How does a binder grip a surface built mostly from small and greasy side chains? This site on bovine S100-A7 offers helices lined with leucine, alanine and isoleucine, interspersed with serine, threonine and histidine. A partner has to cover the hydrocarbon while leaving the polar groups something to hydrogen bond with.

The target sequence: SSSQLEQAITDLINLFHKYSGSDDTIEKEDLLRLMKDNFPNFLGACEKRGRDYLSNIFEKQDKNKDRKIDFSEFLSLLADIATDYHNHSHGAQLCSGGNQ

The starting design, a 94-residue helical minibinder: MSLKEIKEILADIVALADKIEKNPKLRLKPEEQDKVVDTLLDLIEEAEKIEESPESSEDEKKEAKKLLEDLYMVYIIAVREEDQLYEEAAEAAQ

Structure prediction before any mutation:
């Protein structure tokens, strides 16, 4: 059987491919759908703080401005969310780390 | 810090995770896992500086981008483990 690490990596790859196109990128509308489908509790915390998290994340992650997010940029987004949860476990409010 | 140093530290973290999986008695305490998460975040920041620096060669930027994918994945997984450790500690205190 695969290790926990191998399974987690596979889960991340599968999540990306569920929303990516044939060119292995995620377009803005698909990224928004991904976030709503998979991170409803995080987005809900952002709404309680009056933050529109989704309006900013695509522009931040689309460094080459082609309106597409590749796998590396996708992982960077998830790392940012993970950082927010890490800071939350240390007393910060959830959804504190996004761009203002 | 160099890309080589970053790779070596990441390899040590992955090796530790492998040891813990094979022998659960070695599982870290929440505060110890927190240090692993902090270390990974530092490595990410250093690798991002190299990827983004105009002083980095194209080969270094390409290498940094590949390393960042590994770092992001391991970091996300490490944060998940930290959350699980804190949840278990809270349940044990009930």
């Amino acid at each position: 059987s695969s290790s926990q690490l191998e399974q987690a990596i596979t889960d991340l790859i599968n999540l990306f491919h569920k929303y990516s196109g044939s060119d292995d990128t995620i377009e803005k509308e698909d990224l928004l759908r991904l976030m709503k489908d998979n991170f409803p509790n995080f987005l809900g915390a952002c709404e309680k703080r009056g933050r529109d998290y989704l309006s900013n994340i695509f522009e931040k992650q689309d460094k080459n401005k082609d309106r597409k997010i590749d796998f590396s940029e996708f992982l960077s987004l998830l790392a940012d969310i993970a950082t927010d949860y890490h800071n939350h476990s240390h007393g910060a409010q959830l959804c504190s780390g996004g761009n203002q | 810090m160099s890309l080589k140093e970053i790779k070596e530290i990441l390899a040590d973290i992955v090796a530790l995770a492998d040891k813990i999986e094979k022998n659960p008695k070695l599982r870290l305490k929440p505060e110890e896992q927190d240090k692993v998460v902090d270390t990974l975040l530092d490595l990410i920041e250093e690798a991002e500086k190299i990827e983004e620096s105009p002083e980095s060669s194209e080969d270094e930027k390409k290498e940094a981008k590949k390393l960042l994918e590994d770092l992001y994945m391991v970091y996300i997984i490490a944060v998940r483990e930290e959350d699980q450790l804190y949840e278990e500690a809270a349940e044990a205190a009930q």

Nothing here is measured in a lab: every structure and every outcome is computed. All swaps are in the binder, and each mutant is built on the best design so far.

Is the mutant with Asp38 to Gln, Tyr72 to Thr and Ile77 to Val a downgrade from the start?

Prediction: Yes, a downgrade. On binder helix 3, Tyr72 covers target Leu75, Ser76 and Ala79, while the shorter threonine reaches only Leu75. Val77 still meets target Leu5 and Ala8, but Gln38, on helix 2, loses the hydrogen bond to target His86. Any of the three could be responsible.

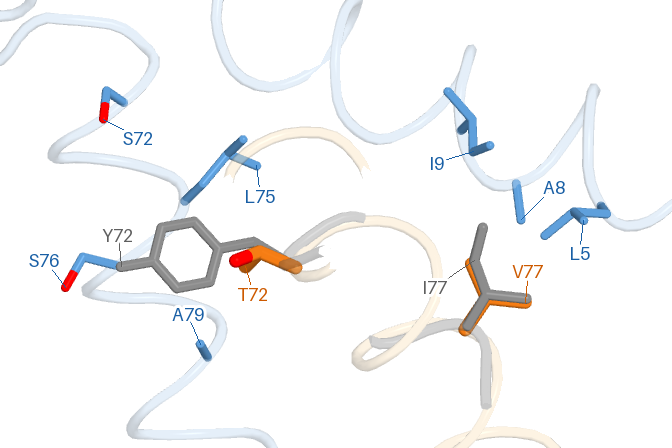
Tyr72 to Thr and Ile77 to Val near target Leu75, Leu5 and Ala8, with old side chains gray, new ones orange and target residues blue. In every panel, a dashed line is a polar contact in that particular model; a bond that most other predictions lack is treated as absent in the text.

Do Glu21 to Gln, Val37 to Asn and Ile77 to Phe affect binding?

Prediction: They seem to: modelled binding weakens. Originally, these positions touch target Ser3 and Gln4, His86, and Leu5 and Ala8, respectively. The mutant cannot be placed reliably, so crowding by the phenyl ring is only a guess.

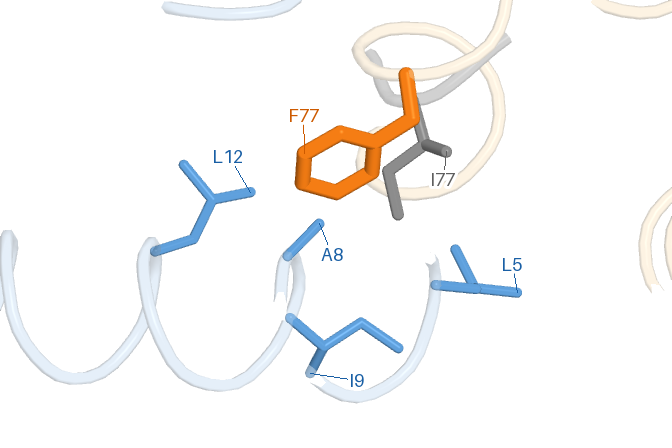
Ile77 to Phe beside target Leu5, Ala8, Ile9 and Leu12.

With Glu48 to Lys, Glu69 to Gly and Arg80 to Pro, does the binder hold on more tightly?

Prediction: No, it is expected to hold far less tightly, with no dependable pose. Of the three original residues, only Glu69 makes substantial contact, against target Ser72 and Leu75. Glycine and proline both tend to destabilize helices, so helix 3 itself may suffer.

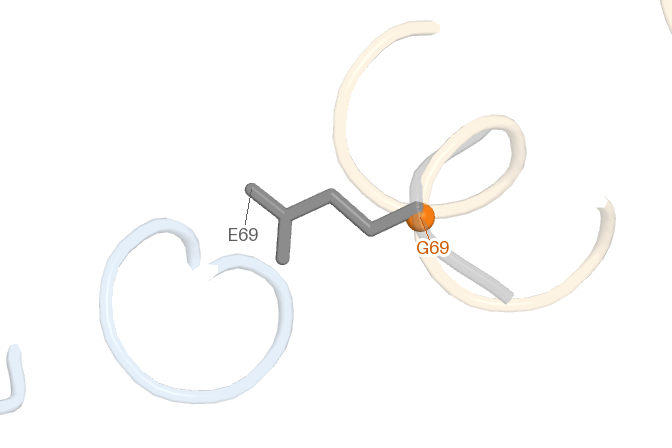
Glu69 to Gly, with the old binder laid onto the new pose.

Should Asp38 to Glu, Tyr72 to Ile and Arg80 to Met count as a step down?

Prediction: No, essentially a lateral move, so the start stays. Glu38 preserves the hydrogen bond to target His86, and the replaced Arg80 only grazes the target. Ile72 gives up target Ser76 and Ala79, just as threonine does, which suggests that this loss alone need not hurt.

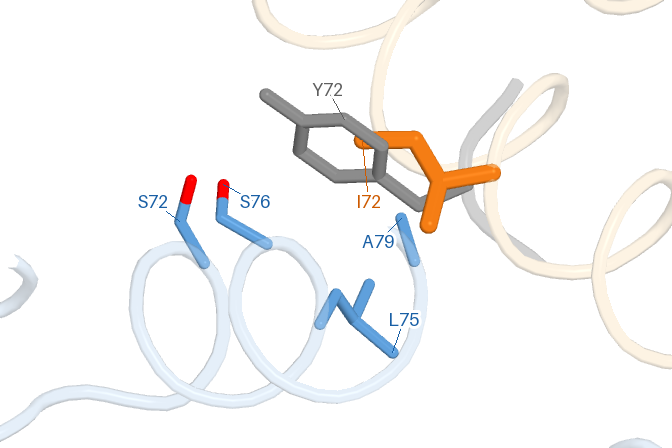
Tyr72 to Ile beside target Leu75, Ser76 and Ala79.

Does binding change with Glu21 to Leu, Ile76 to Leu and Ile77 to Tyr?

Prediction: Apparently so: computed binding weakens sharply, and the pose is uncertain. Leucine cannot make Glu21's hydrogen bond to the backbone of target Gln4. The two isoleucines lie against target Leu78, Ala79, Leu5 and Ala8, where a different shape may fit poorly.

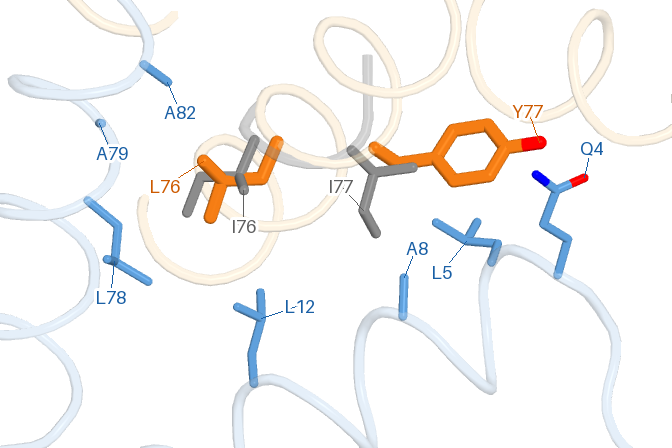
Ile76 to Leu and Ile77 to Tyr near target Leu5, Ala8, Leu78 and Ala79.

Does Tyr72 to Leu alone tighten binding?

Prediction: No, modelled binding is about as tight as before. Leucine still covers target Leu75 and Ala79, so the aromatic ring appears dispensable. The swap is not kept.

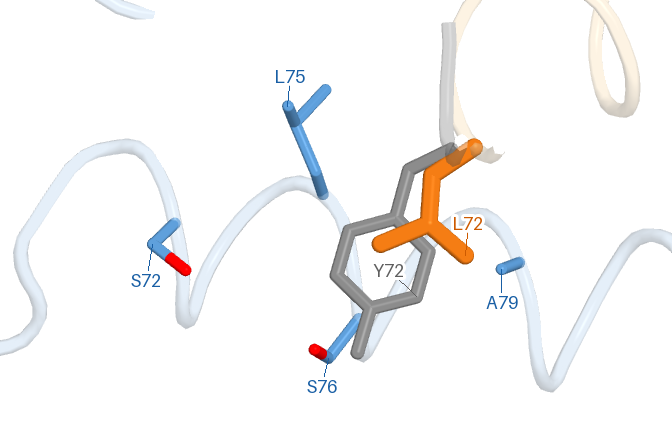
Tyr72 to Leu beside target Leu75 and Ala79.

Is combining Val37 to Ser, Tyr75 to Met and Ile76 to Leu a downgrade?

Prediction: Yes, a large one, leaving no trustworthy pose. Binder Tyr75 spans target Ala79, Ala82 and Thr83, and methionine lacks the hydroxyl that bonds to that threonine. The side chains facing target His86 and Leu78 change too, so the blame cannot be assigned.

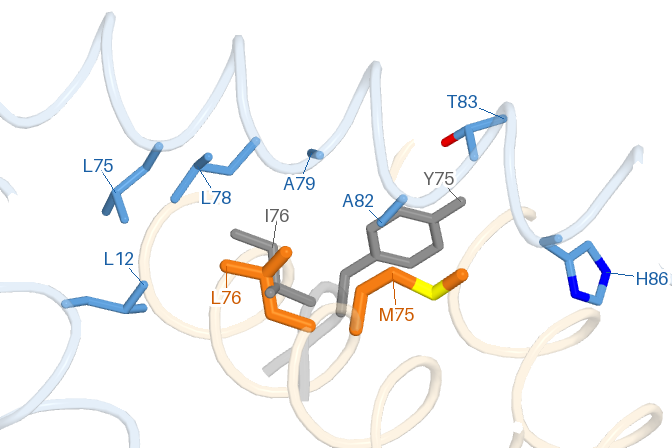
Ile76 to Leu and Tyr75 to Met near target Leu78, Ala79 and Thr83.

Does Glu21 to Asp make a difference to binding?

Prediction: It doesn't appear to. On helix 1, the shorter acid still touches target Ser3 and bonds to the backbone of Gln4. The start remains the best design so far.

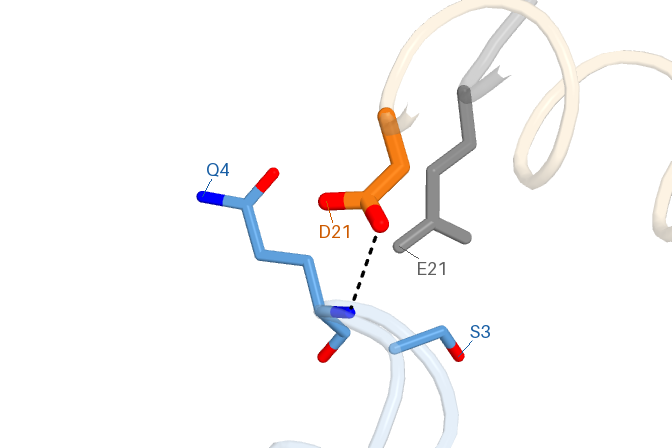
Glu21 to Asp beside target Ser3 and Gln4.

Does a mutant with Glu21 to Asp, Asp38 to Tyr and Arg80 to Met bind more tightly?

Prediction: No, expected binding is about the same, and nothing is kept. Tyr38 both hydrogen bonds to target His86 and leans on it, so there seems to be room for a ring. Asp21 keeps its backbone bond, and Met80 makes no lasting contact.

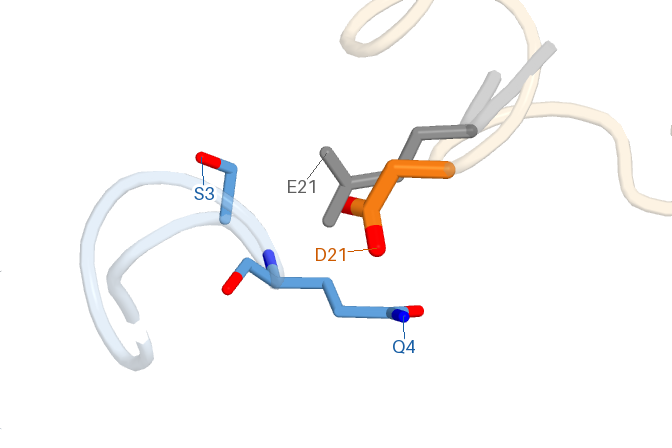
Glu21 to Asp near target Ser3 and Gln4.

Should Glu21 to Asp with Tyr72 to Arg be considered a downgrade?

Prediction: No, a large upgrade, and both swaps carry forward. Asp21 alone is neutral, and here it loses its backbone bond, which points to Arg72. Arginine can lay its hydrocarbon stem on a surface while its charged tip stays in water. Yet it covers the same target Leu75, Ser76 and Ala79 as tyrosine, so the contacts do not explain the gain.

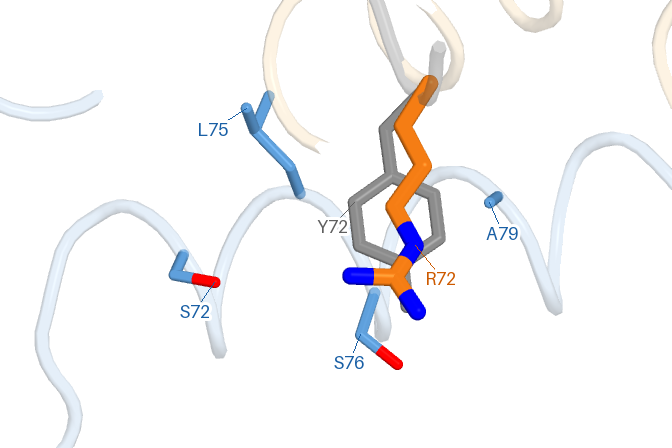
Tyr72 to Arg beside target Leu75, Ser76 and Ala79.

Do Asp34 to His and Val79 to Phe alter binding?

Prediction: They seem to: modelled binding falls steeply, with no reliable placement. Binder Asp34 hydrogen bonds to target His90, while Val79 sits against target Ala82 and His86. Losing the acid or forcing a ring into valine's space could each be costly.

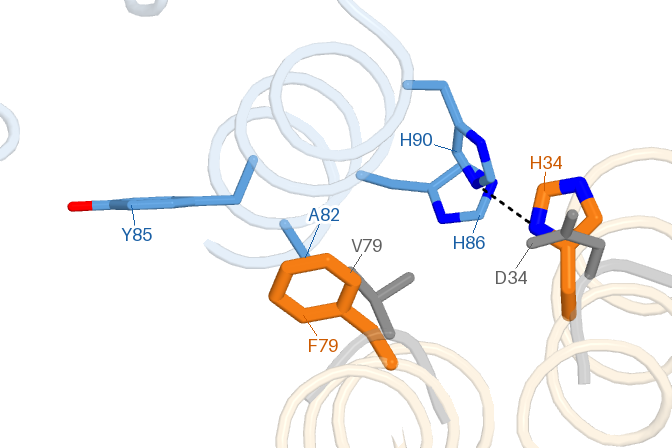
Val79 to Phe and Asp34 to His near target Ala82, His86 and His90.

Does Asp83 to Phe bind more tightly than the best design so far?

Prediction: Yes, it is computed to bind more tightly, and the swap stays. Late in helix 3, the aspartate only skims target Tyr85 and Ser89. Phenylalanine rests against Tyr85, probably burying aromatic surface that a short acid cannot cover.

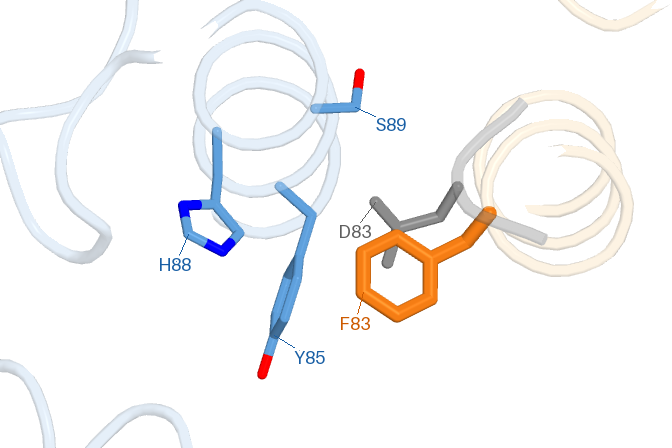
Asp83 to Phe beside target Tyr85 and Ser89.

Are Asp38 to Tyr, Glu69 to Val and Tyr86 to Arg a step backward?

Prediction: No, an upgrade, and all three are kept. Val69 trades target Ser72 for Phe71 while retaining Leu75, plausibly a better match for a greasy patch. Tyr38 now leans on target His86 without a hydrogen bond, and Arg86 gives up contact with target Ser89. No single swap can claim the gain.

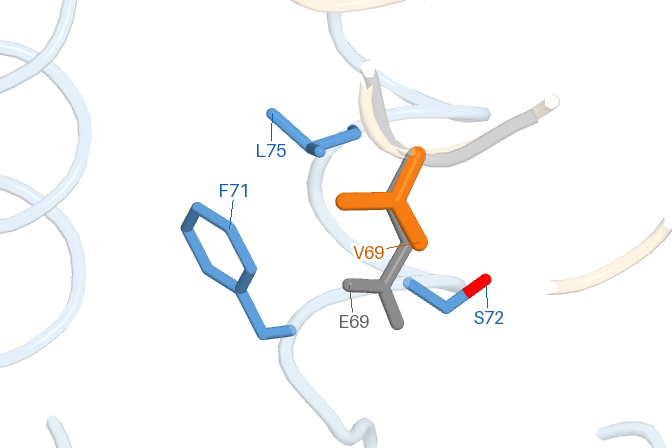
Glu69 to Val beside target Phe71, Ser72 and Leu75.

Is binding affected by Val14 to Lys, Val69 to Thr and Tyr75 to Trp?

Prediction: It seems so: expected binding is far weaker, and the pose is unresolved. Both valines face hydrophobic target residues (Leu5 for one, Phe71 and Leu75 for the other), which may suit polar replacements poorly. Tryptophan adds bulk and removes the hydroxyl that bonds to target Thr83.

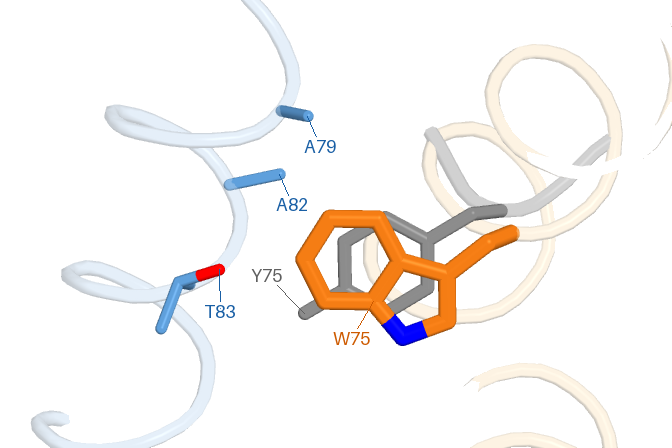
Tyr75 to Trp near target Ala79, Ala82 and Thr83.

Do Asp21 to Ser, Arg72 to Asp and Arg80 to Met give a tighter grip?

Prediction: No, the modelled grip is looser. Ser21 loses the bond to the target Gln4 backbone, which Asp21 makes again in the best design so far. Asp72 reverses the charge and no longer reaches target Ser76, while Met80 makes no steady contact. Either of the first two could matter.

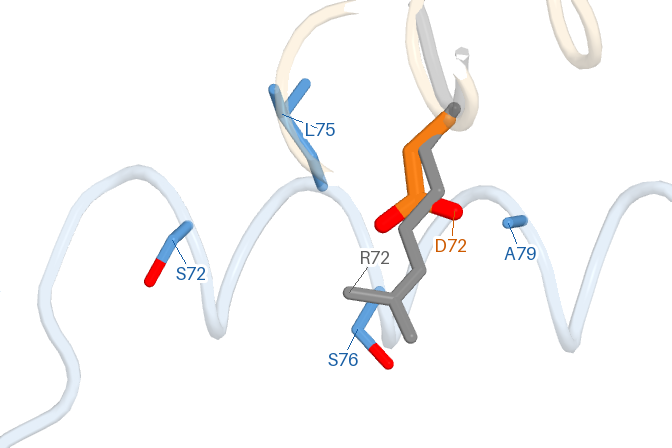
Arg72 to Asp beside target Leu75, Ser76 and Ala79.

Is Tyr75 to Leu with Phe83 to Leu a downgrade?

Prediction: Yes, a downgrade. The leucines keep contact with target Ala79 and Tyr85, but lose the hydrogen bond to target Thr83 and the reach to Ser89. Being hydrophobic is apparently not enough for this pair.

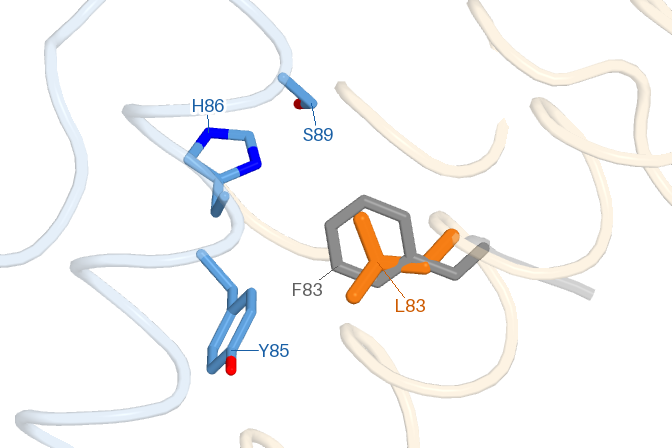
Phe83 to Leu beside target Tyr85 and Ser89.

Does binding shift when Glu45 to Lys joins Tyr75 to Leu and Phe83 to Leu?

Prediction: It seems to: computed binding is again weaker than in the best design so far. Neither side chain at binder position 45, on helix 2, engages the target. The leucines again miss target Thr83 and Ser89, making them the likelier cause.

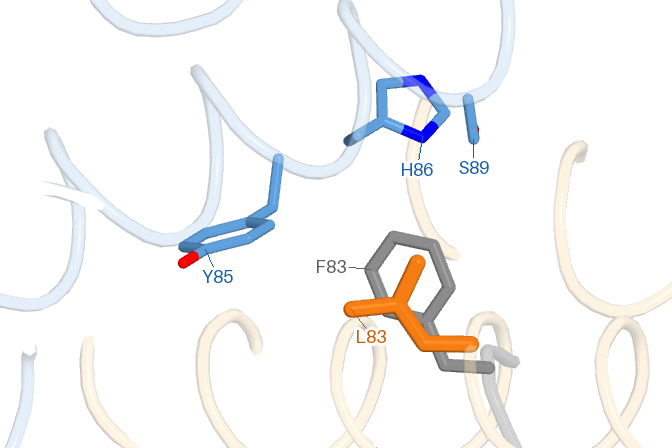
Phe83 to Leu near target Tyr85, His86 and Ser89.

Does the mutant with Val14 to Arg and Met73 to Phe bind more tightly?

Prediction: No, it is expected to bind less tightly. Arg14 only brushes target Leu5, which valine sits against. Phe73 meets the same target Ile9, Leu12, Phe71 and Leu75 as methionine, but binder Val69 loses its contacts, perhaps because the rigid ring displaces it.

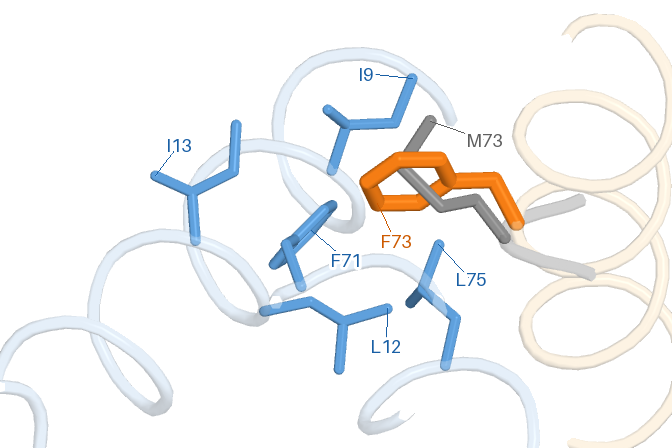
Met73 to Phe among target Ile9, Leu12, Phe71 and Leu75.

The best design overall carries Glu21 to Asp, Asp38 to Tyr, Glu69 to Val, Tyr72 to Arg, Asp83 to Phe and Tyr86 to Arg. It is predicted to be far better than the start, with a confidently modelled interface.

Its sequence: MSLKEIKEILADIVALADKIDKNPKLRLKPEEQDKVVYTLLDLIEEAEKIEESPESSEDEKKEAKKLLVDLRMVYIIAVREEFQLREEAAEAAQ

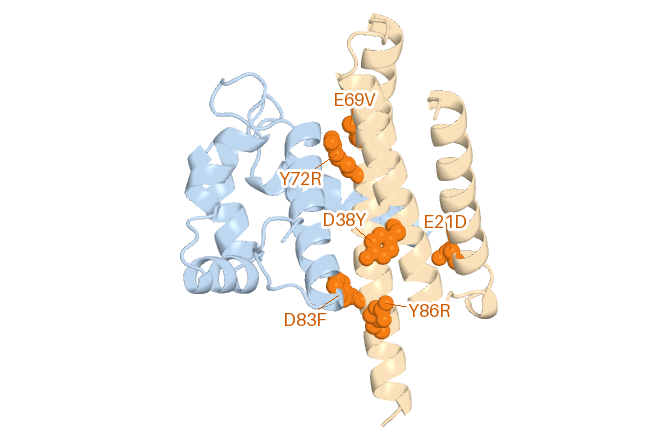
The final complex, with the target pale blue, the binder pale orange and side chains that differ from the start as orange spheres.

For this target, the predictions favor a mostly hydrophobic face on binder helix 3. Val69, Met73, Ile76, Ile77 and Val79 supply nonaromatic side chains for the patch around target Leu5, Leu12, Phe71, Leu75 and Ala82, helped by binder Val14. The best supported gains are Arg72, lying across target Leu75, Ser76 and Ala79, and Phe83, against target Tyr85. Polar links come from binder Tyr75 to target Thr83, from an acid at binder position 21 to the target Gln4 backbone, and from binder Asp34 and Glu82 to the target's histidines. Binder position 38 accepts an acid or tyrosine.

The warnings are less certain, since they come from combined swaps. The predictions disfavor aromatic rings at binder positions 73, 77 and 79, leucine at 76, polar replacements for Val14, Val37 and Val69, giving up Arg72, Tyr75 or Phe83, and glycine or proline within helix 3.